The target is a bacterial YecA family protein.

Target sequence: MTEETAATYDEVQDALHRLGLESHPAEVQGRLCGRTCAAGDMEFDAWLGKVAPEYDPSNALASESLEPLRRLHKATRLQLNDPNMRFEPLLPPDSVALASRVEALGDWCLGFLEGMAEGGIRDVDGLPGDAAEVARDLVELSQAGSFELEGGEEDEDAYVELVEYLRTATLLVMEELQPTSAPPLGSGATFH

Starting binder sequence: MPRAKRLRDLMEEMVRKKYGLAIKLYRKRKRRLSIRGKESPNYDDLLEEMKEAFEEYIERLRR

Computed backbone of the complex, before any changes:
């Protein structure tokens, strides 16, 4: 089986721009993660209809613009179920200024909360297990763009630790909300 | 006028929770894989490494 290359942040941004969308990649992936946690896997075409509701599928050029979104969708579904916990939130690369990375982290968290609402979860305090506490933490993290930055290595380390928290917390929510419904293998593939 | 929180204050709050969440996550996923007859990664070794790293990090903050 050929391993598919995950889409980069910039590739996803370019695809969204080509579709005429102002959405940021972090928010888009966060929303996919939250929707998946709340309601289970979503087929690409259904997900695309949420991301780009005005997309015309008869436009051949727009179809070619979709490839990074196809890779993102597939990689995200696989990562949320990966036994090795290799889920990576889609965030700007380390070459991007810290303030912009922190803002994107906030966008990711906001997207996740919106995705859960799209999946039918409107009262985060009613969530089971630790998912309610995680959701409240994500509300706080969604405001990360307003946090004070002093710069330097301590703020860089803080960002890294917040991303690591986000990885763990997302997988925990997935595990608590979809323990029996999410296949560990790709949903369109037949495995024995 | 609300005061902006510092990023590292937010980080310290979340880091204190991360290890406990990871323990619960790894135990739940190991159980789910076992019920499905699948072999899990060695989560116990990963948890021990994470616990050691977390304890070292907390000790640095106290300095």
């Amino acid at each position: 089986m050929t391993e598919e290359t995950a889409a980069t942040y910039d590739e996803v941004q370019d695809a969204l721009h080509r579709l005429g969308l102002e959405s940021h990649p972090a928010e888009v992936q966060g929303r996919l993660c939250g929707r998946t946690c709340a309601a289970g896997d979503m087929e690409f075409d259904a997900w695309l209809g949420k991301v780009a509701p005005e997309y015309d599928p008869s436009n051949a050029l727009a179809s070619e613009s979709l490839e990074p979104l196809r890779r993102l969708h597939k990689a995200t579904r696989l990562q949320l179920n990966d036994p090795n916990m290799r889920f990576e939130p889609l965030l700007p690369p380390d070459s991007v200024a810290l303030a912009s990375r922190v803002e994107a982290l906030g966008d990711w968290c906001l997207g996740f909360l919106e995705g859960m609402a799209e999946g039918g979860i409107r009262d985060v305090d009613g969530l089971p297990g630790d998912a309610a506490e995680v959701a409240r933490d994500l509300v706080e993290l969604s405001q990360a763009g307003s946090f004070e930055l002093e710069g330097g290595e301590e703020d860089e380390d803080a960002y890294v630790e917040l991303v690591e928290y986000l990885r763990t917390a997302t997988l925990l929510v997935m595990e608590e909300l979809q323990p029996t419904s999410a296949p560990p293998l790709g949903s369109g593939a037949t495995f024995h | 006028m609300p005061r902006a929180k510092r990023l590292r204050d937010l980080m310290e709050e979340m880091v204190r929770k991360k290890y406990g969440l990871a323990i619960k996550l790894y135990r739940k996923r190991k159980r789910r894989l076992s019920i499905r007859g699948k072999e899990s990664p060695n989560y116990d070794d990963l948890l021990e490494e994470m616990k050691e790293a977390f304890e070292e990090y907390i000790e640095r903050l106290r300095r």

All structures and outcomes here are computed predictions; none comes from an experiment.

## Trial 1

Problem: In the binder's first helix, Lys17 forms salt bridges with target Glu133 and Asp137, while loop residue Pro41 rests on target Pro83 and Asn84. How do Lys17Gln and Pro41Ser compare with the starting design, our initial reference?

Solution: The calculation strongly disfavors them. Gln17 hydrogen-bonds to Glu133 but loses both salt bridges, and Ser41 makes no lasting contact. Losing either the charge pairing or the proline's packing could be responsible.

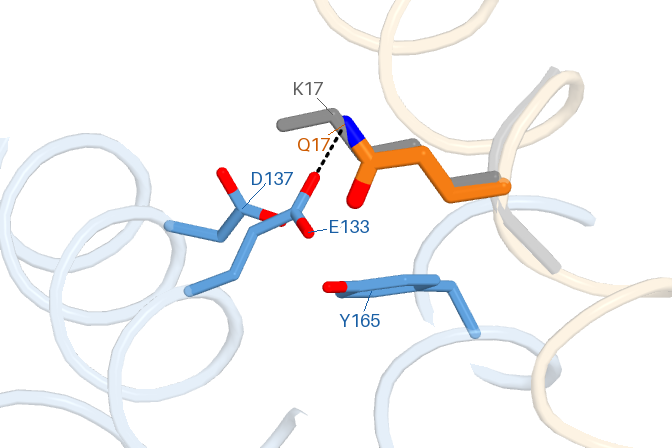
Lys17Gln beside target Glu133, Asp137 and Tyr165, with the old side chain gray, the new one orange and target residues blue. The close-ups each come from a single predicted structure, whose polar contacts are dashed; the text counts only contacts that most of the models share.

## Trial 2

Problem: In the first helix, binder Leu7 nestles among target Val102, Leu149, Ala158 and Leu162 and shares a backbone hydrogen bond with Glu148. Binder Arg29 pairs with target Glu175 and hydrogen-bonds to the Leu80 and Asp82 backbones. What follows from Leu7Pro and Arg29Leu?

Solution: The pair is computed to be highly unfavorable. Pro7 touches only target Phe147 and Leu149, and lacks a backbone NH to donate. Leu29 still meets target Met85 and Glu175, but without polar bonds. Both ends of the helix probably lose anchoring.

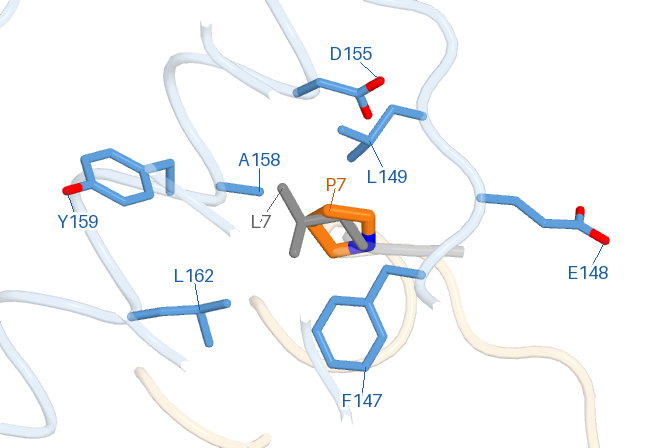
Leu7Pro with target Phe147, Glu148, Leu149 and Leu162.

## Trial 3

Problem: Binder loop residue Arg3 has no stable partner, and first-helix Leu10 lies against target Glu140, Leu141, Phe147 and Leu162. What do Arg3Pro and Leu10Met do?

Solution: They are favored by the calculation and enter the reference. Pro3 stays free, and Met10 keeps all those contacts except Leu162. Nearby, binder Leu7 gains target Asp155, and binder Arg8 reaches target Glu150 and the Gly151 backbone. A stiffer loop or a flexible methionine may help this end settle.

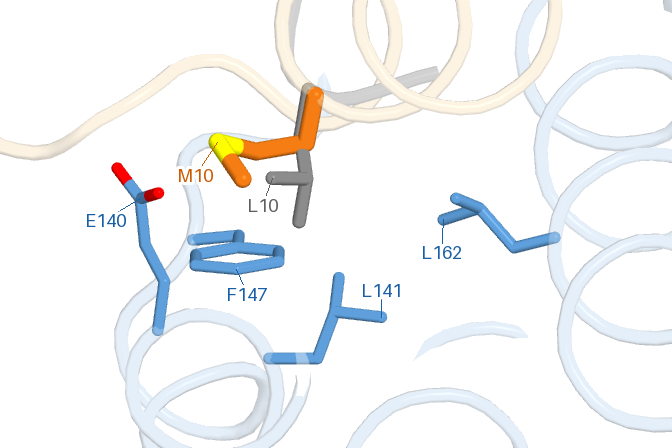
Leu10Met with target Glu140, Leu141, Phe147 and Leu162.

## Trial 4

Problem: Binder Leu7 occupies the patch around target Val102 and Leu149. Two turns along, binder Met14 touches target Asp137, Leu141, Leu162 and Tyr165. How do Leu7Pro and Met14Leu fare?

Solution: This combination is computed to be unfavorable. Pro7 again loses the backbone bond to target Glu148, Leu14 misses Leu162, and binder Arg8 sheds contacts. Proline may unsettle the start of the helix, though Leu14 could contribute.

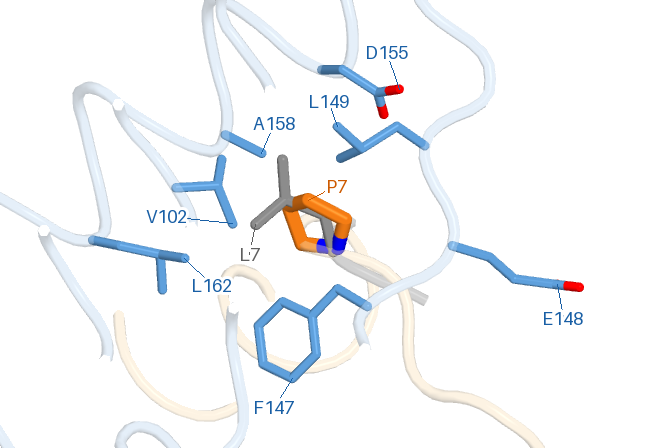
Leu7Pro with target Val102, Glu148, Leu149 and Asp155.

## Trial 5

Problem: Binder Leu7 sits against target Val102 and Leu149, while Lys28, far along the same helix, leans on target Glu175 and Glu176. What happens with Leu7Gly and Lys28Pro?

Solution: The mutations are heavily disfavored by the calculation. The binder cannot be placed reliably, so no new contacts can be described. Glycine removes a nonpolar side chain and proline tends to break helices; either could disrupt the fit.

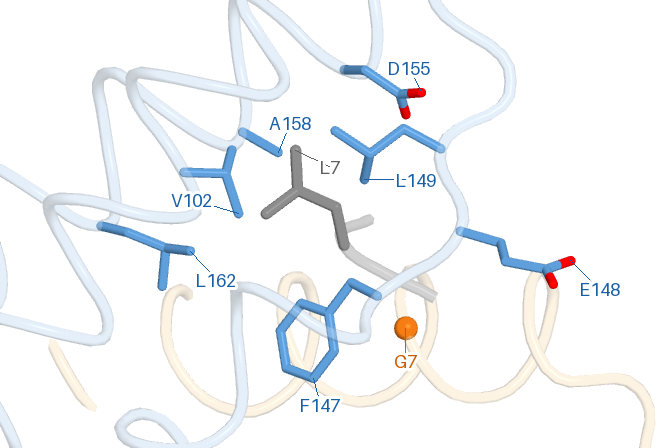
The Leu7Gly site with target Val102, Leu149 and Ala158.

## Trial 6

Problem: Binder Val15 touches target Glu161, and Gly37, at the end of the first helix, has no regular contact. What is the effect of Val15Arg and Gly37Tyr?

Solution: The change is computed to be favorable, and both mutations join the reference. Arg15 lies against Glu161, Tyr37 grazes target Pro184, and binder Lys28 gains a salt bridge to target Asp130. Arginine plausibly suits these acidic surroundings, although Arg15 forms no salt bridge and its share is not isolated.

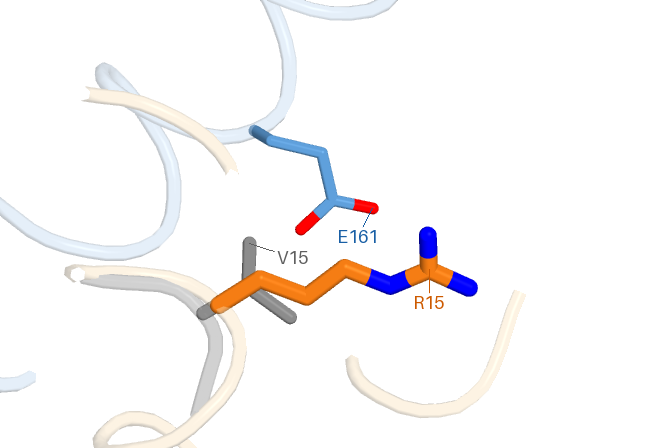
Val15Arg beside target Glu161.

## Trial 7

Problem: In the binder's second helix, Glu49 has no consistent partner, while Tyr57 touches target Met85 and hydrogen-bonds to Thr168. How do Glu49Leu and Tyr57Arg compare with the reference?

Solution: The calculation disfavors them by a wide margin. Leu49 reaches target Leu185. Arg57 keeps the tyrosine's partners and pairs with target Glu164, but approaches target Arg167. Charge repulsion or loss of the aromatic ring may outweigh the added contacts.

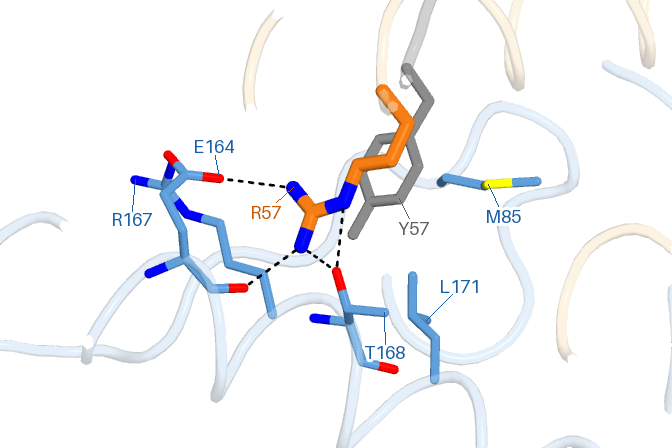
Tyr57Arg with target Met85, Glu164, Arg167 and Thr168.

## Trial 8

Problem: Binder Glu49 is unengaged, and Arg60, also in the second helix, forms a salt bridge with target Glu164 near target Arg167. What about Glu49Lys and Arg60Asn?

Solution: The pair is computed to be roughly neutral, so the reference stands. Neither new residue holds on to the target. Removing an attraction and a repulsion together at position 60 may balance out.

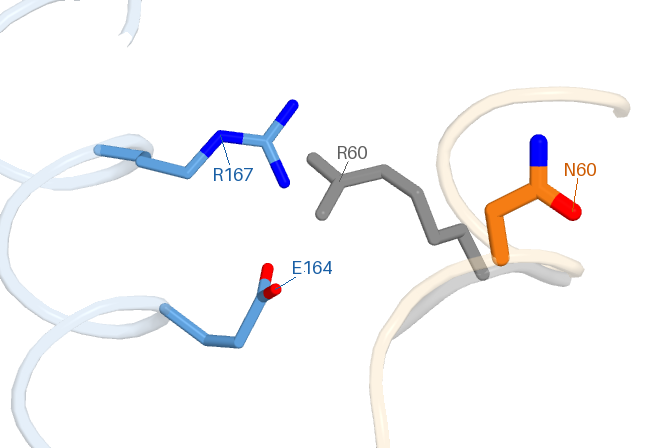
Arg60Asn with target Glu164 and Arg167.

## Trial 9

Problem: Binder loop residue Lys5 pairs with target Glu140, rests on Phe147 and shares a backbone hydrogen bond with Glu148. Second-helix Leu46 touches target Leu185. What do Lys5Tyr and Leu46Val bring?

Solution: They are disfavored by the calculation. Tyr5 retains Phe147 and the backbone bond but loses the salt bridge, while Val46 adds target Phe191. The missing charge pair is a plausible cost.

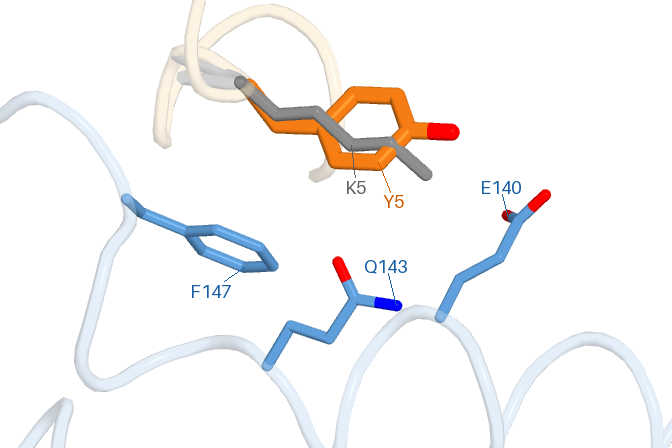
Lys5Tyr with target Glu140, Gln143 and Phe147.

## Trial 10

Problem: Binder Leu7 contacts target Val102, Leu149, Asp155 and Ala158. Late in the same helix, Arg32 pairs with target Glu175 and touches Pro179 and Ala182. How do Leu7His and Arg32Tyr fare?

Solution: Together they are computed to be very unfavorable. His7 adds target Phe147 and Tyr159, but binder Met11 and Met14 lose some packing, and Tyr32 keeps only Pro179. A polar ring in a largely nonpolar patch, or the lost salt bridge, may explain this.

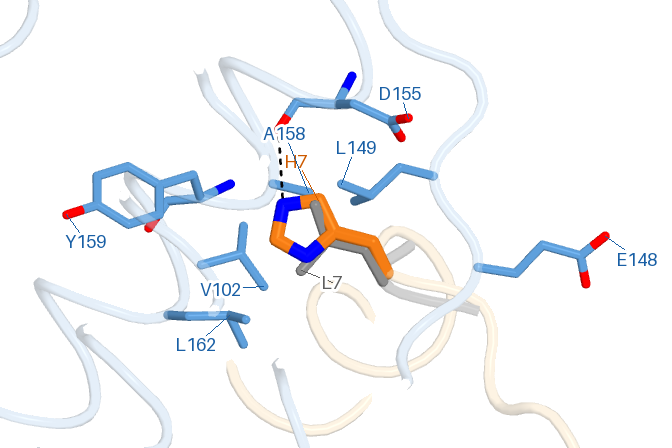
Leu7His with target Val102, Leu149, Asp155 and Tyr159.

## Trial 11

Problem: Early in the first helix, binder Arg8 forms salt bridges with target Glu150, Glu154 and Asp155. Second-helix Leu61 brushes target Glu164 and Thr168. What follows from Arg8Asn and Leu61Lys?

Solution: The calculation disfavors this pair. Asn8 makes just a hydrogen bond to Asp155, and Lys61 meets Glu164 close to target Arg167. Positive charge leaves an acidic cluster and appears beside a basic residue, and both shifts may hurt.

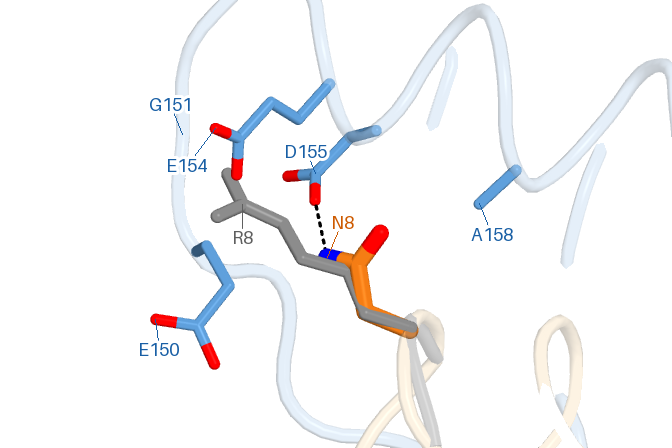
Arg8Asn with target Glu150, Glu154 and Asp155.

## Trial 12

Problem: Midway along the first helix, binder Lys18 pairs with target Glu161 and lies against Glu164. Second-helix Ala53 touches target Asn84. What happens with Lys18Arg and Ala53Ser?

Solution: The result is computed to be unfavorable. Arg18 keeps the salt bridge but leaves Glu164, and Ser53 adds a hydrogen bond to the Asn84 backbone. Binder Met14, Lys17 and Leu21 each lose packing, suggesting a less snug first helix.

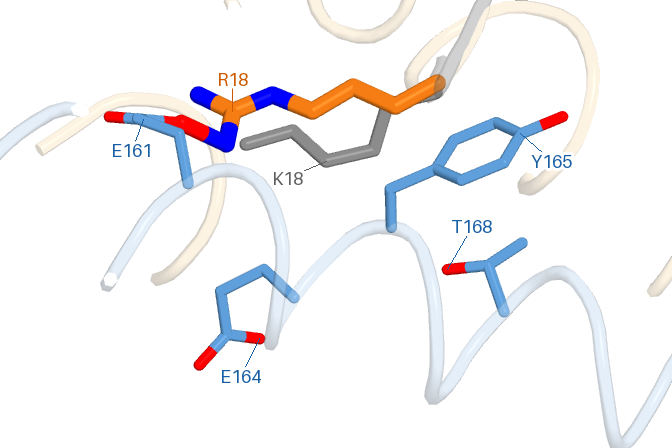
Lys18Arg with target Glu161, Glu164 and Tyr165.

## Trial 13

Problem: Binder Ala22, in the first helix, skims target Thr168, and binder Leu61 lightly touches target Glu164 and Thr168. What is the effect of Ala22Asp and Leu61Phe?

Solution: These mutations are disfavored by the calculation. Asp22 hydrogen-bonds to Thr168 and Phe61 rests on Glu164, but binder Lys18 loses its salt bridge to target Glu161. Another carboxylate may be poorly suited to so acidic a surface.

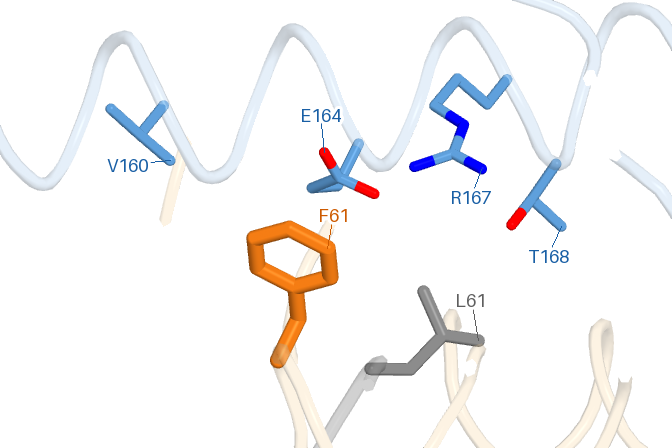
Leu61Phe with target Glu164, Arg167 and Thr168.

## Trial 14

Problem: Binder Arg15 lies against target Glu161, while loop residue Ser40 has no settled contact. How do Arg15Leu and Ser40Tyr compare with the reference?

Solution: They are computed to be strongly unfavorable. Leu15 scarcely reaches Glu161, and Tyr40 finds target Phe191. With trial 6, this suggests that arginine suits position 15 better than a nonpolar residue, though the contacts do not explain so large a difference.

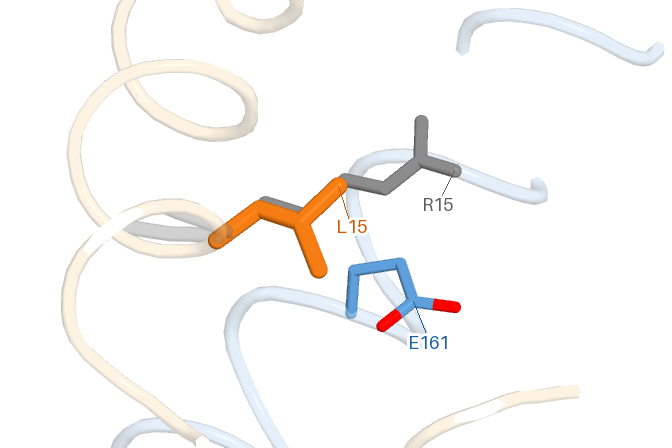
Arg15Leu beside target Glu161.

## Trial 15

Problem: Binder loop residue Arg6 pairs with target Glu150, and its neighbor Leu7 fills the patch by target Val102 and Leu149. What do Arg6Val and Leu7Asp do?

Solution: The calculation disfavors the change. Val6 touches target Ala158, Asp7 has no stable partner, and binder Lys5 loses target Glu140 and Phe147. This segment probably shifts to avoid burying a negative charge.

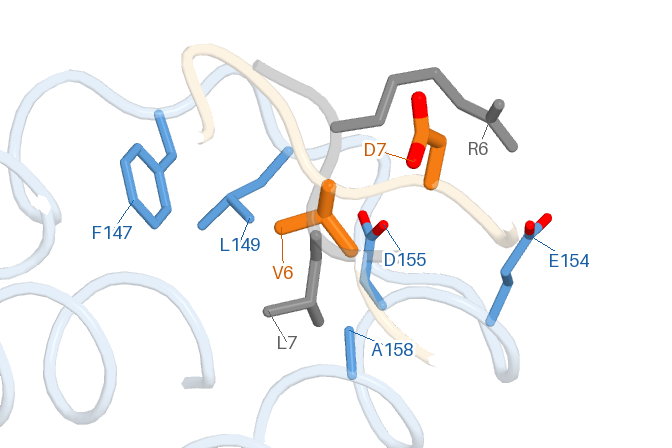
Leu7Asp and Arg6Val, with the old binder overlaid on the new pose, near target Phe147, Leu149 and Ala158.

## Trial 16

Problem: Binder Arg32 contacts target Glu175, Pro179 and Ala182, while binder Tyr57 touches target Met85 and hydrogen-bonds to Thr168. What about Arg32Lys and Tyr57Trp?

Solution: The pair is computed to be unfavorable. Lys32 keeps the Glu175 salt bridge and bonds to the backbone of target Ser181, but loses arginine's packing. Trp57 touches both partners without the hydrogen bond. Preserving charge and aromatic character is apparently not enough.

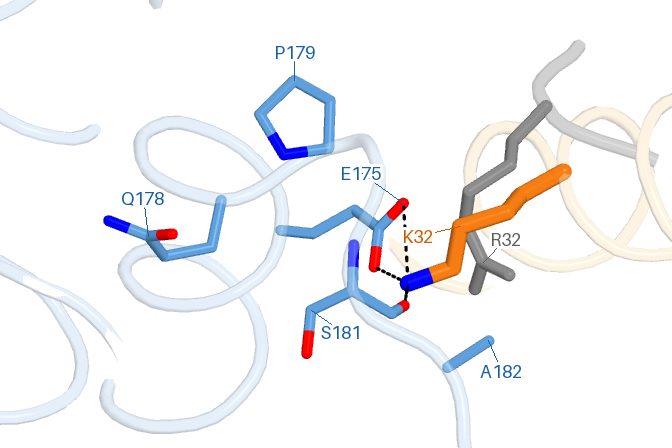
Arg32Lys with target Glu175, Pro179, Ser181 and Ala182.

## The design and its target

The best design carries Arg3Pro, Leu10Met, Val15Arg and Gly37Tyr, from trials 3 and 6, and the calculation strongly favors it over the start.

Final binder sequence: MPPAKRLRDMMEEMRRKKYGLAIKLYRKRKRRLSIRYKESPNYDDLLEEMKEAFEEYIERLRR

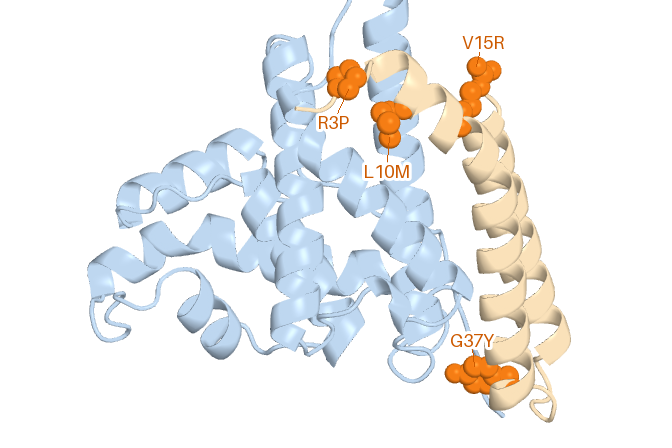
The final complex, with the target pale blue, the binder pale orange and side chains that differ from the start as orange spheres.

Because mutations come in pairs, preferences at single positions remain inferences. The predictions favor a binder whose first helix presents a nonpolar stripe: Leu7 by target Val102 and Leu149, methionines at 10, 11 and 14 over target Leu141, Phe147 and Leu162, and leucines at 21 and 25 near target Leu171 and Leu172.

Around that stripe, they favor long, positive side chains facing the target's acids. Binder Lys5, Arg6, Arg8, Lys17, Lys18, Lys24, Lys28, Arg29 and Arg32 form salt bridges, and Arg15 lies beside target Glu161. On the second helix, Tyr57 offers a ring for target Met85 and a hydrogen bond for Thr168.

The predictions argue against proline, glycine or polar residues at binder position 7, against stripping salt bridges from the first helix, and against adding positive charge near target Arg167. They favor keeping the stripe and its charge pairs intact over collecting extra contacts at the edges.